The target was the Asp23/Gls24 family envelope stress response protein from Boudabousia liubingyangii.

Target sequence: MAARAMNNTVRAATAEAFEVPTAAVSVSMQQDEAPLHVRVTTALPDKALASGTDLVTVLTTKRAALQPRLTHLLGAEVGTLDLTVASIYHPHEKEVTPTQRNRVE

Starting nanobody sequence: EVKLVESGGGLVQPGGSLRLSCAASGSISSFFQMGWYRQTPGKQRDLVADIFLGGLIRYGDSVKGRFTISRDNTKNTVYLQMNSLKPEDTAVYYCYGVTKQAQAYWGQGTQVTVSS

In silico complex, binder last:
């Protein structure tokens, strides 16, 4: 599988797992031979932060599910998956001002 | 190694105010999430307030309108302004942070006692 195709596959699978647009995901692979070393930076959707969610558990669970899925989709072992969350994705088109309407303060 | 150090706890009368500080040994801009939990003896830790990268803030129901979380990146410090304190706010308050790589760090805790 060509490097561009592998990059697009990782981006799409990550976006699906995190429920964010593919534009919110960036991928870097340091090797094109197995075992692959994959670095992913993604947004986290705002709904994942609702109700006092335990962020560490959510991220650990998503990473643990994504790594074997990538091995399957790429047809090559993913030896490491480094996951970085760098932003919050807000899918709503409403005003960006900090208000009480959508948050508990 | 990252360390979080709380300060500002103490004894205060009902209706009084306290300001808690949490200083990080690394840059607080490397944390995706920073905040405060509190714990009374025999109970689980409860969310008090947290602030996310990008400015999203969450508050626990019992502290809304009374507590304000903020951060100062130049001092690598997160603050909790606690106003209109009640006896039920008595607890150990823990600073915590979660890095962009989902690693959690906890402070040692600082005692807040609200009593006449």
């Amino acid at each position: 599988m060509a490097a561009r195709a592998m990059n697009n596959t990782v981006r799409a699978a990550t976006a699906e797992a995190f429920e964010v647009p593919t534009a919110a995901v960036s991928v870097s692979m340091q090797q094109d031979e197995a075992p692959l070393h994959v670095r992913v930076t993604t947004a986290l959707p705002d709904k994942a932060l609702a109700s006092g969610t335990d962020l560490v558990t959510v991220l650990t669970t998503k990473r643990a599910a994504l790594q074997p899925r990538l091995t399957h989709l790429l047809g090559a072992e993913v030896g490491t998956l480094d996951l970085t969350v760098a932003s919050i994705y807000h899918p709503h088109e409403k005003e960006v001002t900090p208000t009480q309407r959508n948050r508990v303060e | 190694e990252v360390k979080l150090v709380e300060s500002g706890g103490g004894l205060v009368q009902p209706g009084g105010s306290l300001r808690l500080s949490c200083a990080a040994s690394g840059s607080i801009s490397s944390f995706f999430q920073m905040g405060w939990y509190r714990q009374t003896p025999g109970k689980q830790r409860d969310l008090v307030a947290d602030i996310f990268l990008g400015g999203l803030i969450r508050y626990g129901d019992s502290v809304k309108g009374r507590f304000t979380i903020s951060r100062d990146n130049t001092k690598n410090t997160v603050y909790l302004q606690m106003n209109s304190l009640k006896p039920e706010d008595t607890a150990v308050y823990y600073c915590y942070g979660v890095t962009k790589q989902a690693q959690a760090y906890w402070g040692q805790g600082t005692q807040v006692t609200v009593s006449s």

All structures, and all judgments of whether binding rose, fell or held steady, were computed rather than measured.

The first variant combined Phe32Tyr in the binder's CDR1 loop with Arg58Gln in CDR2 (numbering is sequential along each chain), and it was expected to hurt binding severely. In the starting design, which served as the baseline, Phe32 lay against a largely hydrophobic target patch of Leu44, Leu55, Val85, Ser87 and Ile88, while Arg58 hydrogen-bonded to the backbone of target Leu49. The variant could not be placed reliably. Burying tyrosine's hydroxyl may have been costly, or the shorter glutamine may have missed the backbone, but the effects could not be separated.

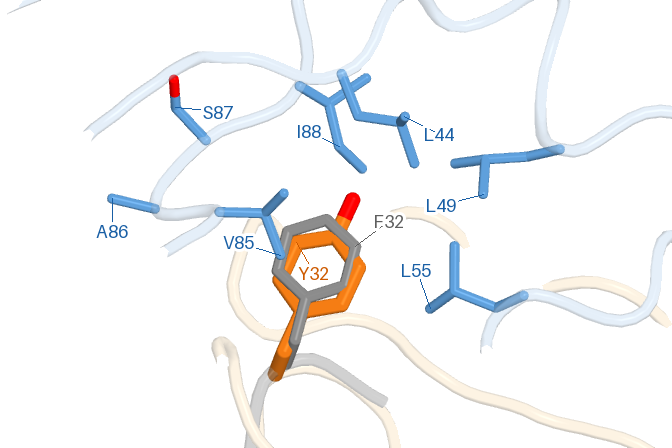
Phe32Tyr overlaid on the baseline pose, with the old side chain gray, the new one orange, and target residues including Leu44, Leu55, Val85 and Ile88 blue. In every panel, a dashed line is a polar contact in that particular model; some don't hold up in repeat predictions, and the text doesn't count them.

Lys100Leu, in CDR3, was expected to hurt badly. The binder's lysine had rested against Thr84 and Val85 on a target strand, and its backbone had hydrogen-bonded to that of Val85. With leucine, no dependable binding mode emerged. Leucine offers the same backbone groups, so the trouble probably came from exchanging a flexible, charged side chain for a branched, nonpolar one.

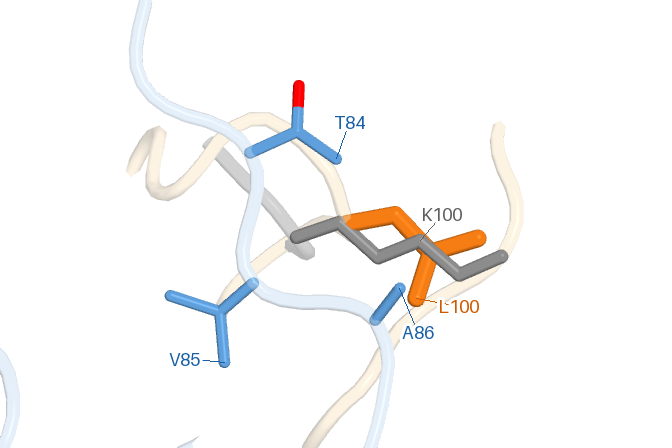
Lys100Leu beside target Thr84, Val85 and Ala86.

At the same position, Lys100Asn was expected to leave binding about the same. Asparagine kept the backbone bond to target Val85 and still touched Thr84, although binder Gln101 lost its hydrogen bond to that threonine and binder Phe32 lost contact with target Leu44. A positive charge at position 100 therefore appeared dispensable. The baseline kept its lysine.

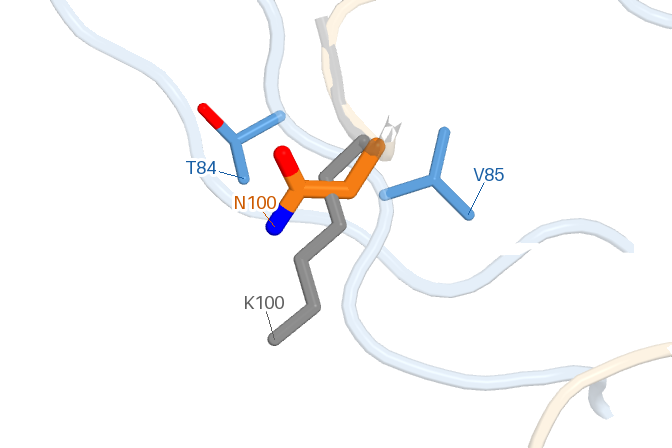
Lys100Asn with target Thr84 and Val85.

Pairing Ile57Val in CDR2 with Lys100Val was expected to hurt greatly. Binder Ile57 had made no persistent target contact, whereas Lys100 had held the target strand, and the variant's placement was uncertain. A branched hydrophobic residue at 100 echoed the leucine result, though an indirect effect from position 57 remained possible.

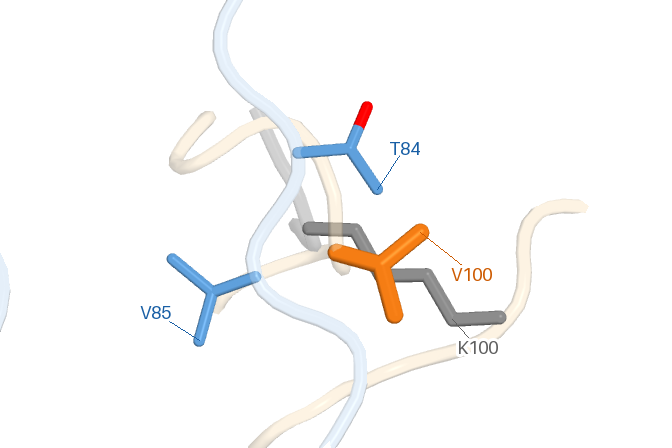
Lys100Val next to target Thr84 and Val85.

Further along CDR3, Ala104Met was expected to hurt sharply. The original alanine had only grazed Val56 on a target helix. Methionine might seem a natural partner for valine, yet no credible complex was obtained, and the contacts did not explain why.

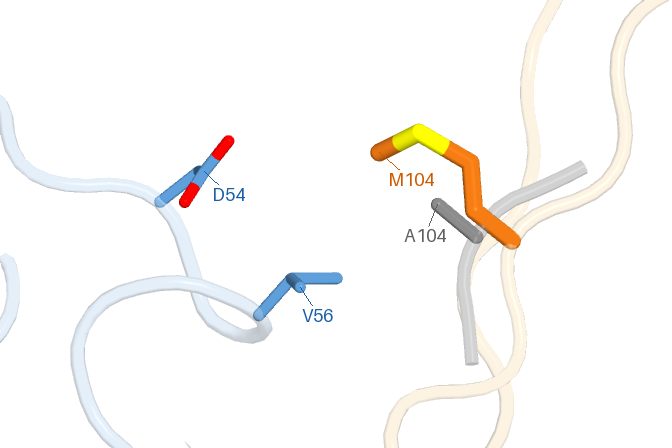
Ala104Met near target Asp54 and Val56.

When Lys100Arg accompanied Ala104Met, little change from the baseline was expected. Arg100 preserved the backbone pairing with target Val85, lay along Thr84, Val85 and Ala86, and added hydrogen bonds to the backbones of Val85 and Ala86. Binder Met104 and Ala102 both settled against target Val56, while Phe32 lost target Leu44. Since methionine alone had fared so poorly, arginine appeared to compensate, perhaps by securing the strand. Neither substitution was carried forward.

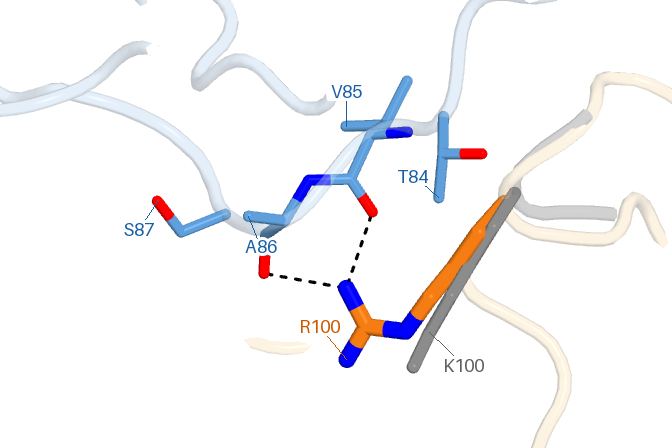
Lys100Arg alongside target Thr84, Val85, Ala86 and Ser87.

The charge reversal Lys100Glu was expected to hurt heavily. Lysine's contacts with target Thr84 and Val85 gave way to an unresolved binding mode. Given that neutral asparagine had been tolerated, a negative charge seemed unwelcome, possibly because a carboxylate sits poorly near the backbone carbonyls of a strand.

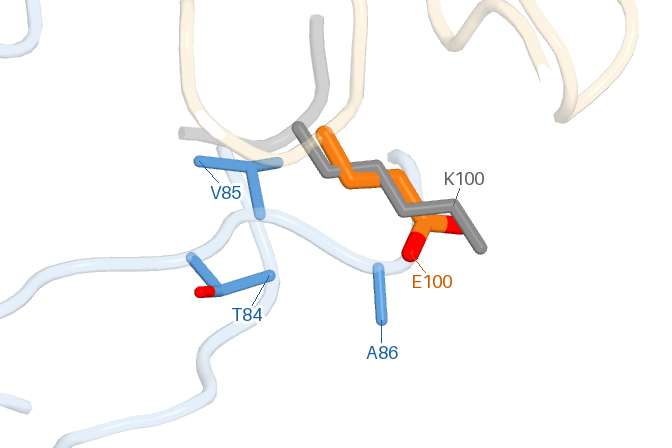
Lys100Glu with target Thr84, Val85 and Ala86.

A variant carrying Tyr59His in CDR2 and Lys100Tyr was expected to hurt by a wide margin. Binder Tyr59 had not engaged the target consistently, and the new complex was too uncertain to interpret. A bulky ring in place of lysine may have disturbed the pairing with target Val85, but the histidine could also have contributed.

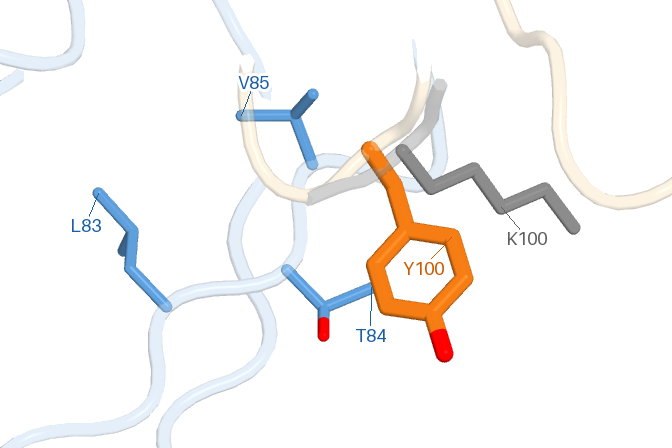
Lys100Tyr overlaid on the baseline pose, beside target Leu83, Thr84 and Val85.

On its own, Tyr59Asn was expected to make little difference and was not kept. Neither side chain made lasting contact with the target. That the binder could spare this ring pointed toward position 100 as the problem in the preceding variant, although histidine at 59 was never tested alone.

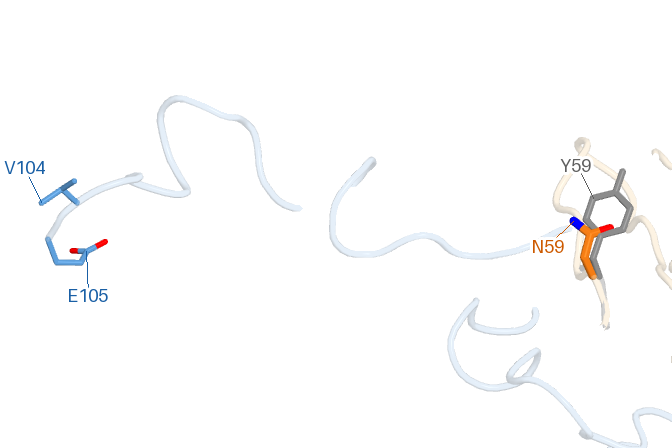
Tyr59Asn with the target's Val104 and Glu105.

Gln101Thr together with Ala104Leu was expected to hurt severely. Binder Gln101 had hydrogen-bonded to target Thr84 and Ala104 had brushed target Val56, but the variant found no reliable position. Threonine may have been too short to keep the bond, or leucine may have shared methionine's difficulty at 104.

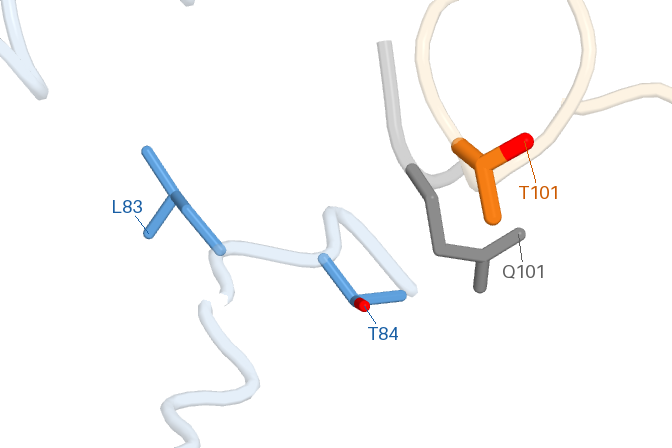
Gln101Thr near target Leu83 and Thr84.

Ala104Arg was expected to help, and it entered the baseline. Where alanine had scarcely reached target Val56, arginine lay against it and formed a salt bridge with target Asp54. Arginine suits such a mixed surface because its hydrocarbon stem can cover a nonpolar residue while its charged tip meets an acid. Methionine and leucine could not have made that ionic pair, which may explain the different outcomes. The predicted gain came despite lost contacts between binder Phe52 and target Ile88, and between binder Lys100 and target Thr84.

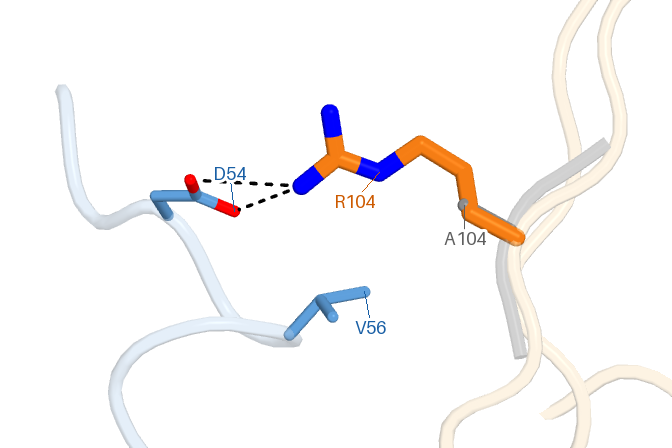
Ala104Arg beside target Asp54 and Val56.

Against this new baseline, Phe32Pro was expected to hurt. Of the target patch that phenylalanine had covered, proline reached only Leu55. Binder Gln33 gained contact with target Asp54 and a hydrogen bond to the Leu55 backbone, and binder Phe52 also met Leu55, but Gln101 lost its bond to target Thr84. Proline was probably too small to fill the patch, and its constrained backbone may have reshaped CDR1.

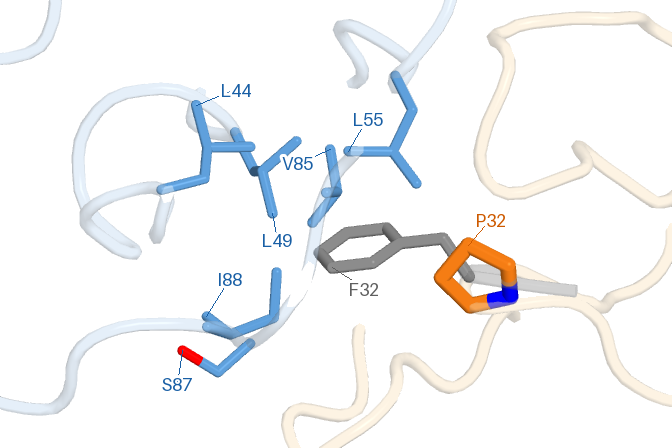
Phe32Pro among target residues including Leu44, Leu55, Val85 and Ile88.

Ser29Phe, also in CDR1, was expected to be roughly neutral and was set aside. Neither residue held a contact with the target, so the added ring presumably had nothing to cover. Binder Phe52 regained target Ile88 and binder Lys100 regained target Thr84, without evident benefit.

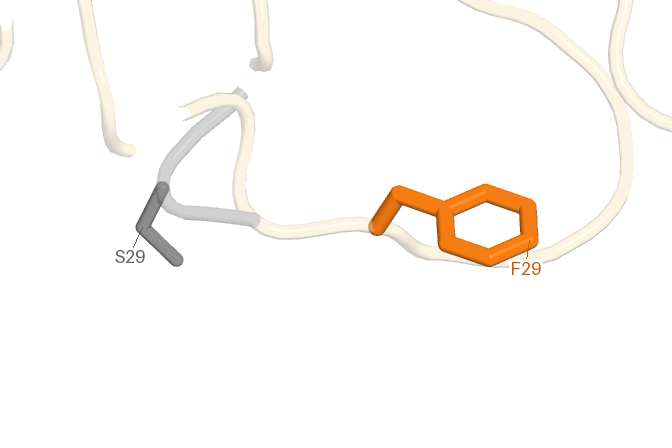
Ser29Phe with the baseline binder overlaid on the variant's pose and no target residue close enough to draw.

Combining Ser29Phe with Ser30Arg was expected to leave binding much as it was. Both positions stayed out of regular contact with the target. The binder shifted, Phe52 met target Ile88, and Arg58 hydrogen-bonded to the backbone of target Thr53, a reminder that extra contacts need not improve a prediction. Neither substitution was retained.

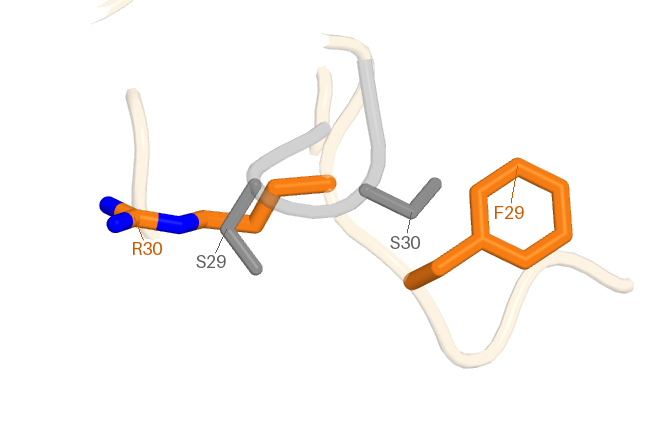
Ser29Phe and Ser30Arg with the baseline binder overlaid on the variant's pose and no target residue near enough to show.

Phe32Leu was expected to help, and it joined Arg104 in the baseline. Leucine kept the contacts with target Leu55, Val85 and Ile88 while giving up Leu44 and Ser87. Its branched aliphatic side chain may have fitted those three aliphatic partners more comfortably than a flat ring, while supplying the reach that proline lacked.

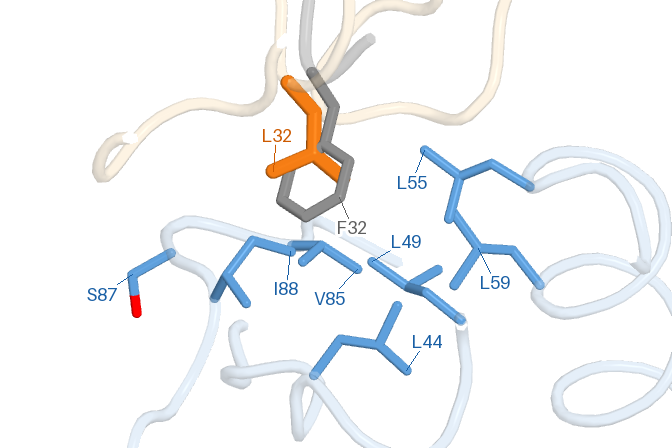
Phe32Leu with target residues including Leu44, Leu55, Val85, Ser87 and Ile88.

In CDR2, Phe52Tyr with Arg58His was expected to help, and both were carried forward. Binder Phe52 had touched target Leu49 and Ile88, whereas tyrosine touched only Leu49. Histidine preserved arginine's hydrogen bond to the Leu49 backbone and also rested against target Ser51. The binder's position shifted, and the compact histidine may have suited this target loop better, but neither substitution could be credited alone.

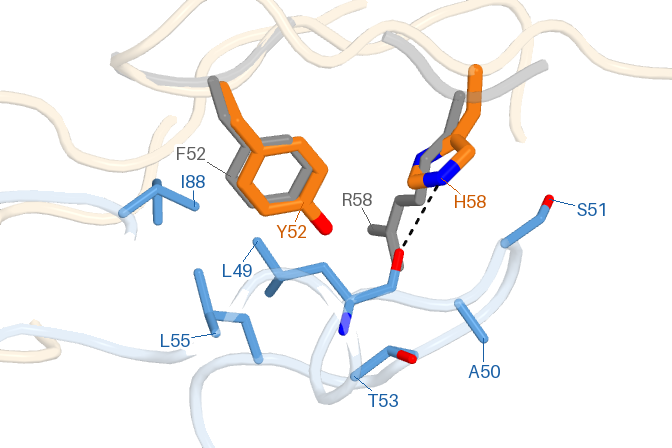
Phe52Tyr and Arg58His near target residues including Leu49, Ser51 and Ile88.

The reversion Leu32Phe was expected to change little, so leucine stayed. The ring added target Leu44, Leu49 and Ser87 to leucine's partners. The binder moved again, with Leu56 gaining target Ile88 and Lys100 trading target Ala86 for Thr84. Leucine's earlier advantage thus seemed to depend on its surroundings, which the CDR2 substitutions had altered.

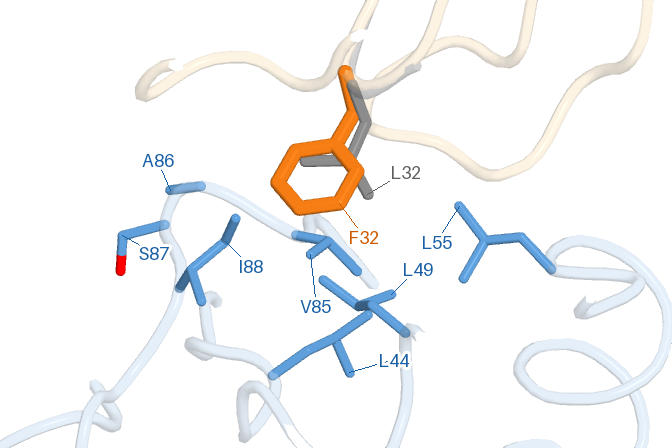
Leu32Phe with the baseline binder overlaid on the variant's pose, among target residues including Leu44, Leu49, Leu55, Val85 and Ile88.

Gln101Tyr plus Ala102Trp was expected to hurt greatly. Binder Ala102 had touched only target Leu59, and tryptophan extended to Thr60, Arg63 and Leu83, while binder His58 gained packing against target Leu49. However, tyrosine merely grazed target Thr84 where glutamine had hydrogen-bonded, and Lys100 lost its backbone bond to target Val85. One or both large rings may have pried CDR3 from the strand, at a cost the extra packing could not repay.

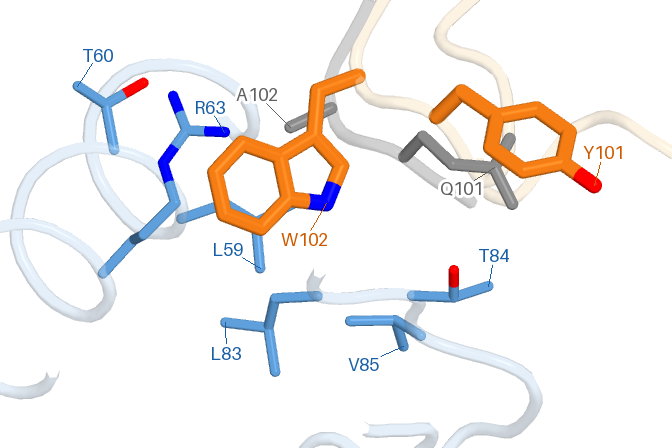
Gln101Tyr and Ala102Trp beside target Leu59, Thr60, Arg63, Leu83, Thr84 and Val85.

Ser30Arg alone was expected to have no appreciable effect and was not adopted. Neither serine nor arginine engaged the target consistently, so the new charge apparently found no partner.

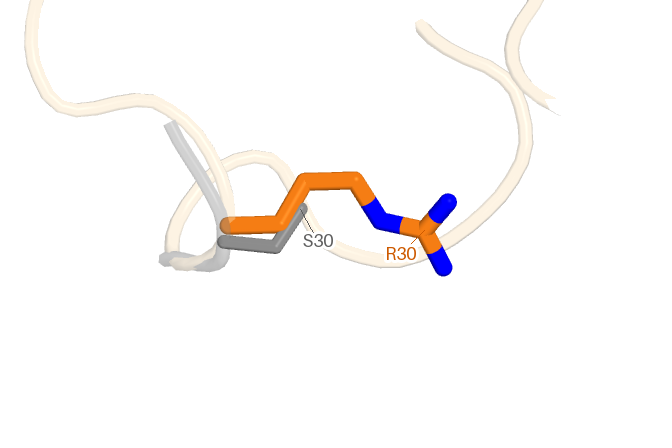
Ser30Arg, with no target residue close enough to draw.

The best design overall carried Phe32Leu, Phe52Tyr, Arg58His and Ala104Arg. It was predicted to bind far better than the starting nanobody, and its interface was modelled with confidence.

Final nanobody sequence: EVKLVESGGGLVQPGGSLRLSCAASGSISSFLQMGWYRQTPGKQRDLVADIYLGGLIHYGDSVKGRFTISRDNTKNTVYLQMNSLKPEDTAVYYCYGVTKQAQRYWGQGTQVTVSS

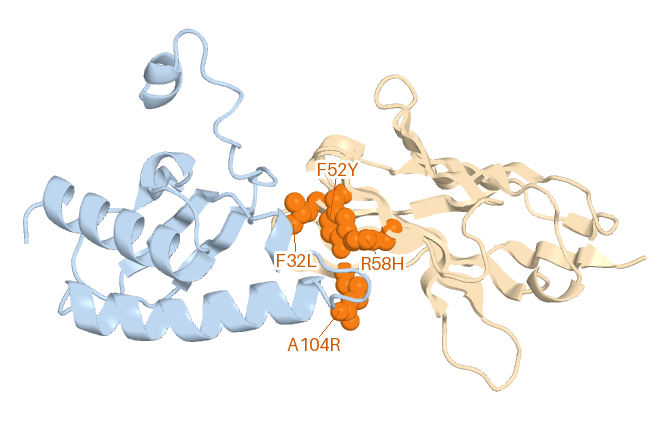
The final complex, with the target pale blue, the binder pale orange, and the side chains that differ from the start as orange spheres.

The predictions favored a binder that covered the target's hydrophobic patch and held the polar groups around it. Binder position 32 called for a substantial nonpolar side chain, leucine or phenylalanine, against target Leu55, Val85 and Ile88, supported by binder Gln33 and Val98 on Leu55. In CDR2, Tyr52 and Leu56 covered target Leu49, while His58 bonded to its backbone and met target Ser51. In CDR3, the backbone pairing with target Val85 survived with lysine, arginine or asparagine at 100, and the best design kept Gln101 bonded to target Thr84 and a small Ala102 against target Leu59. Arginine was preferred at 104, where it served both target Asp54 and Val56.

The predictions disfavored proline at 32, leucine or glutamate at 100, and methionine at 104 unless Arg100 accompanied it. They also argued against valine or tyrosine at 100, Tyr32 with Gln58, Thr101 with Leu104, and large rings at 101 and 102, although these were seen only in paired substitutions. Changes at binder positions 29, 30 and 59, which lacked steady target partners, offered no expected gain.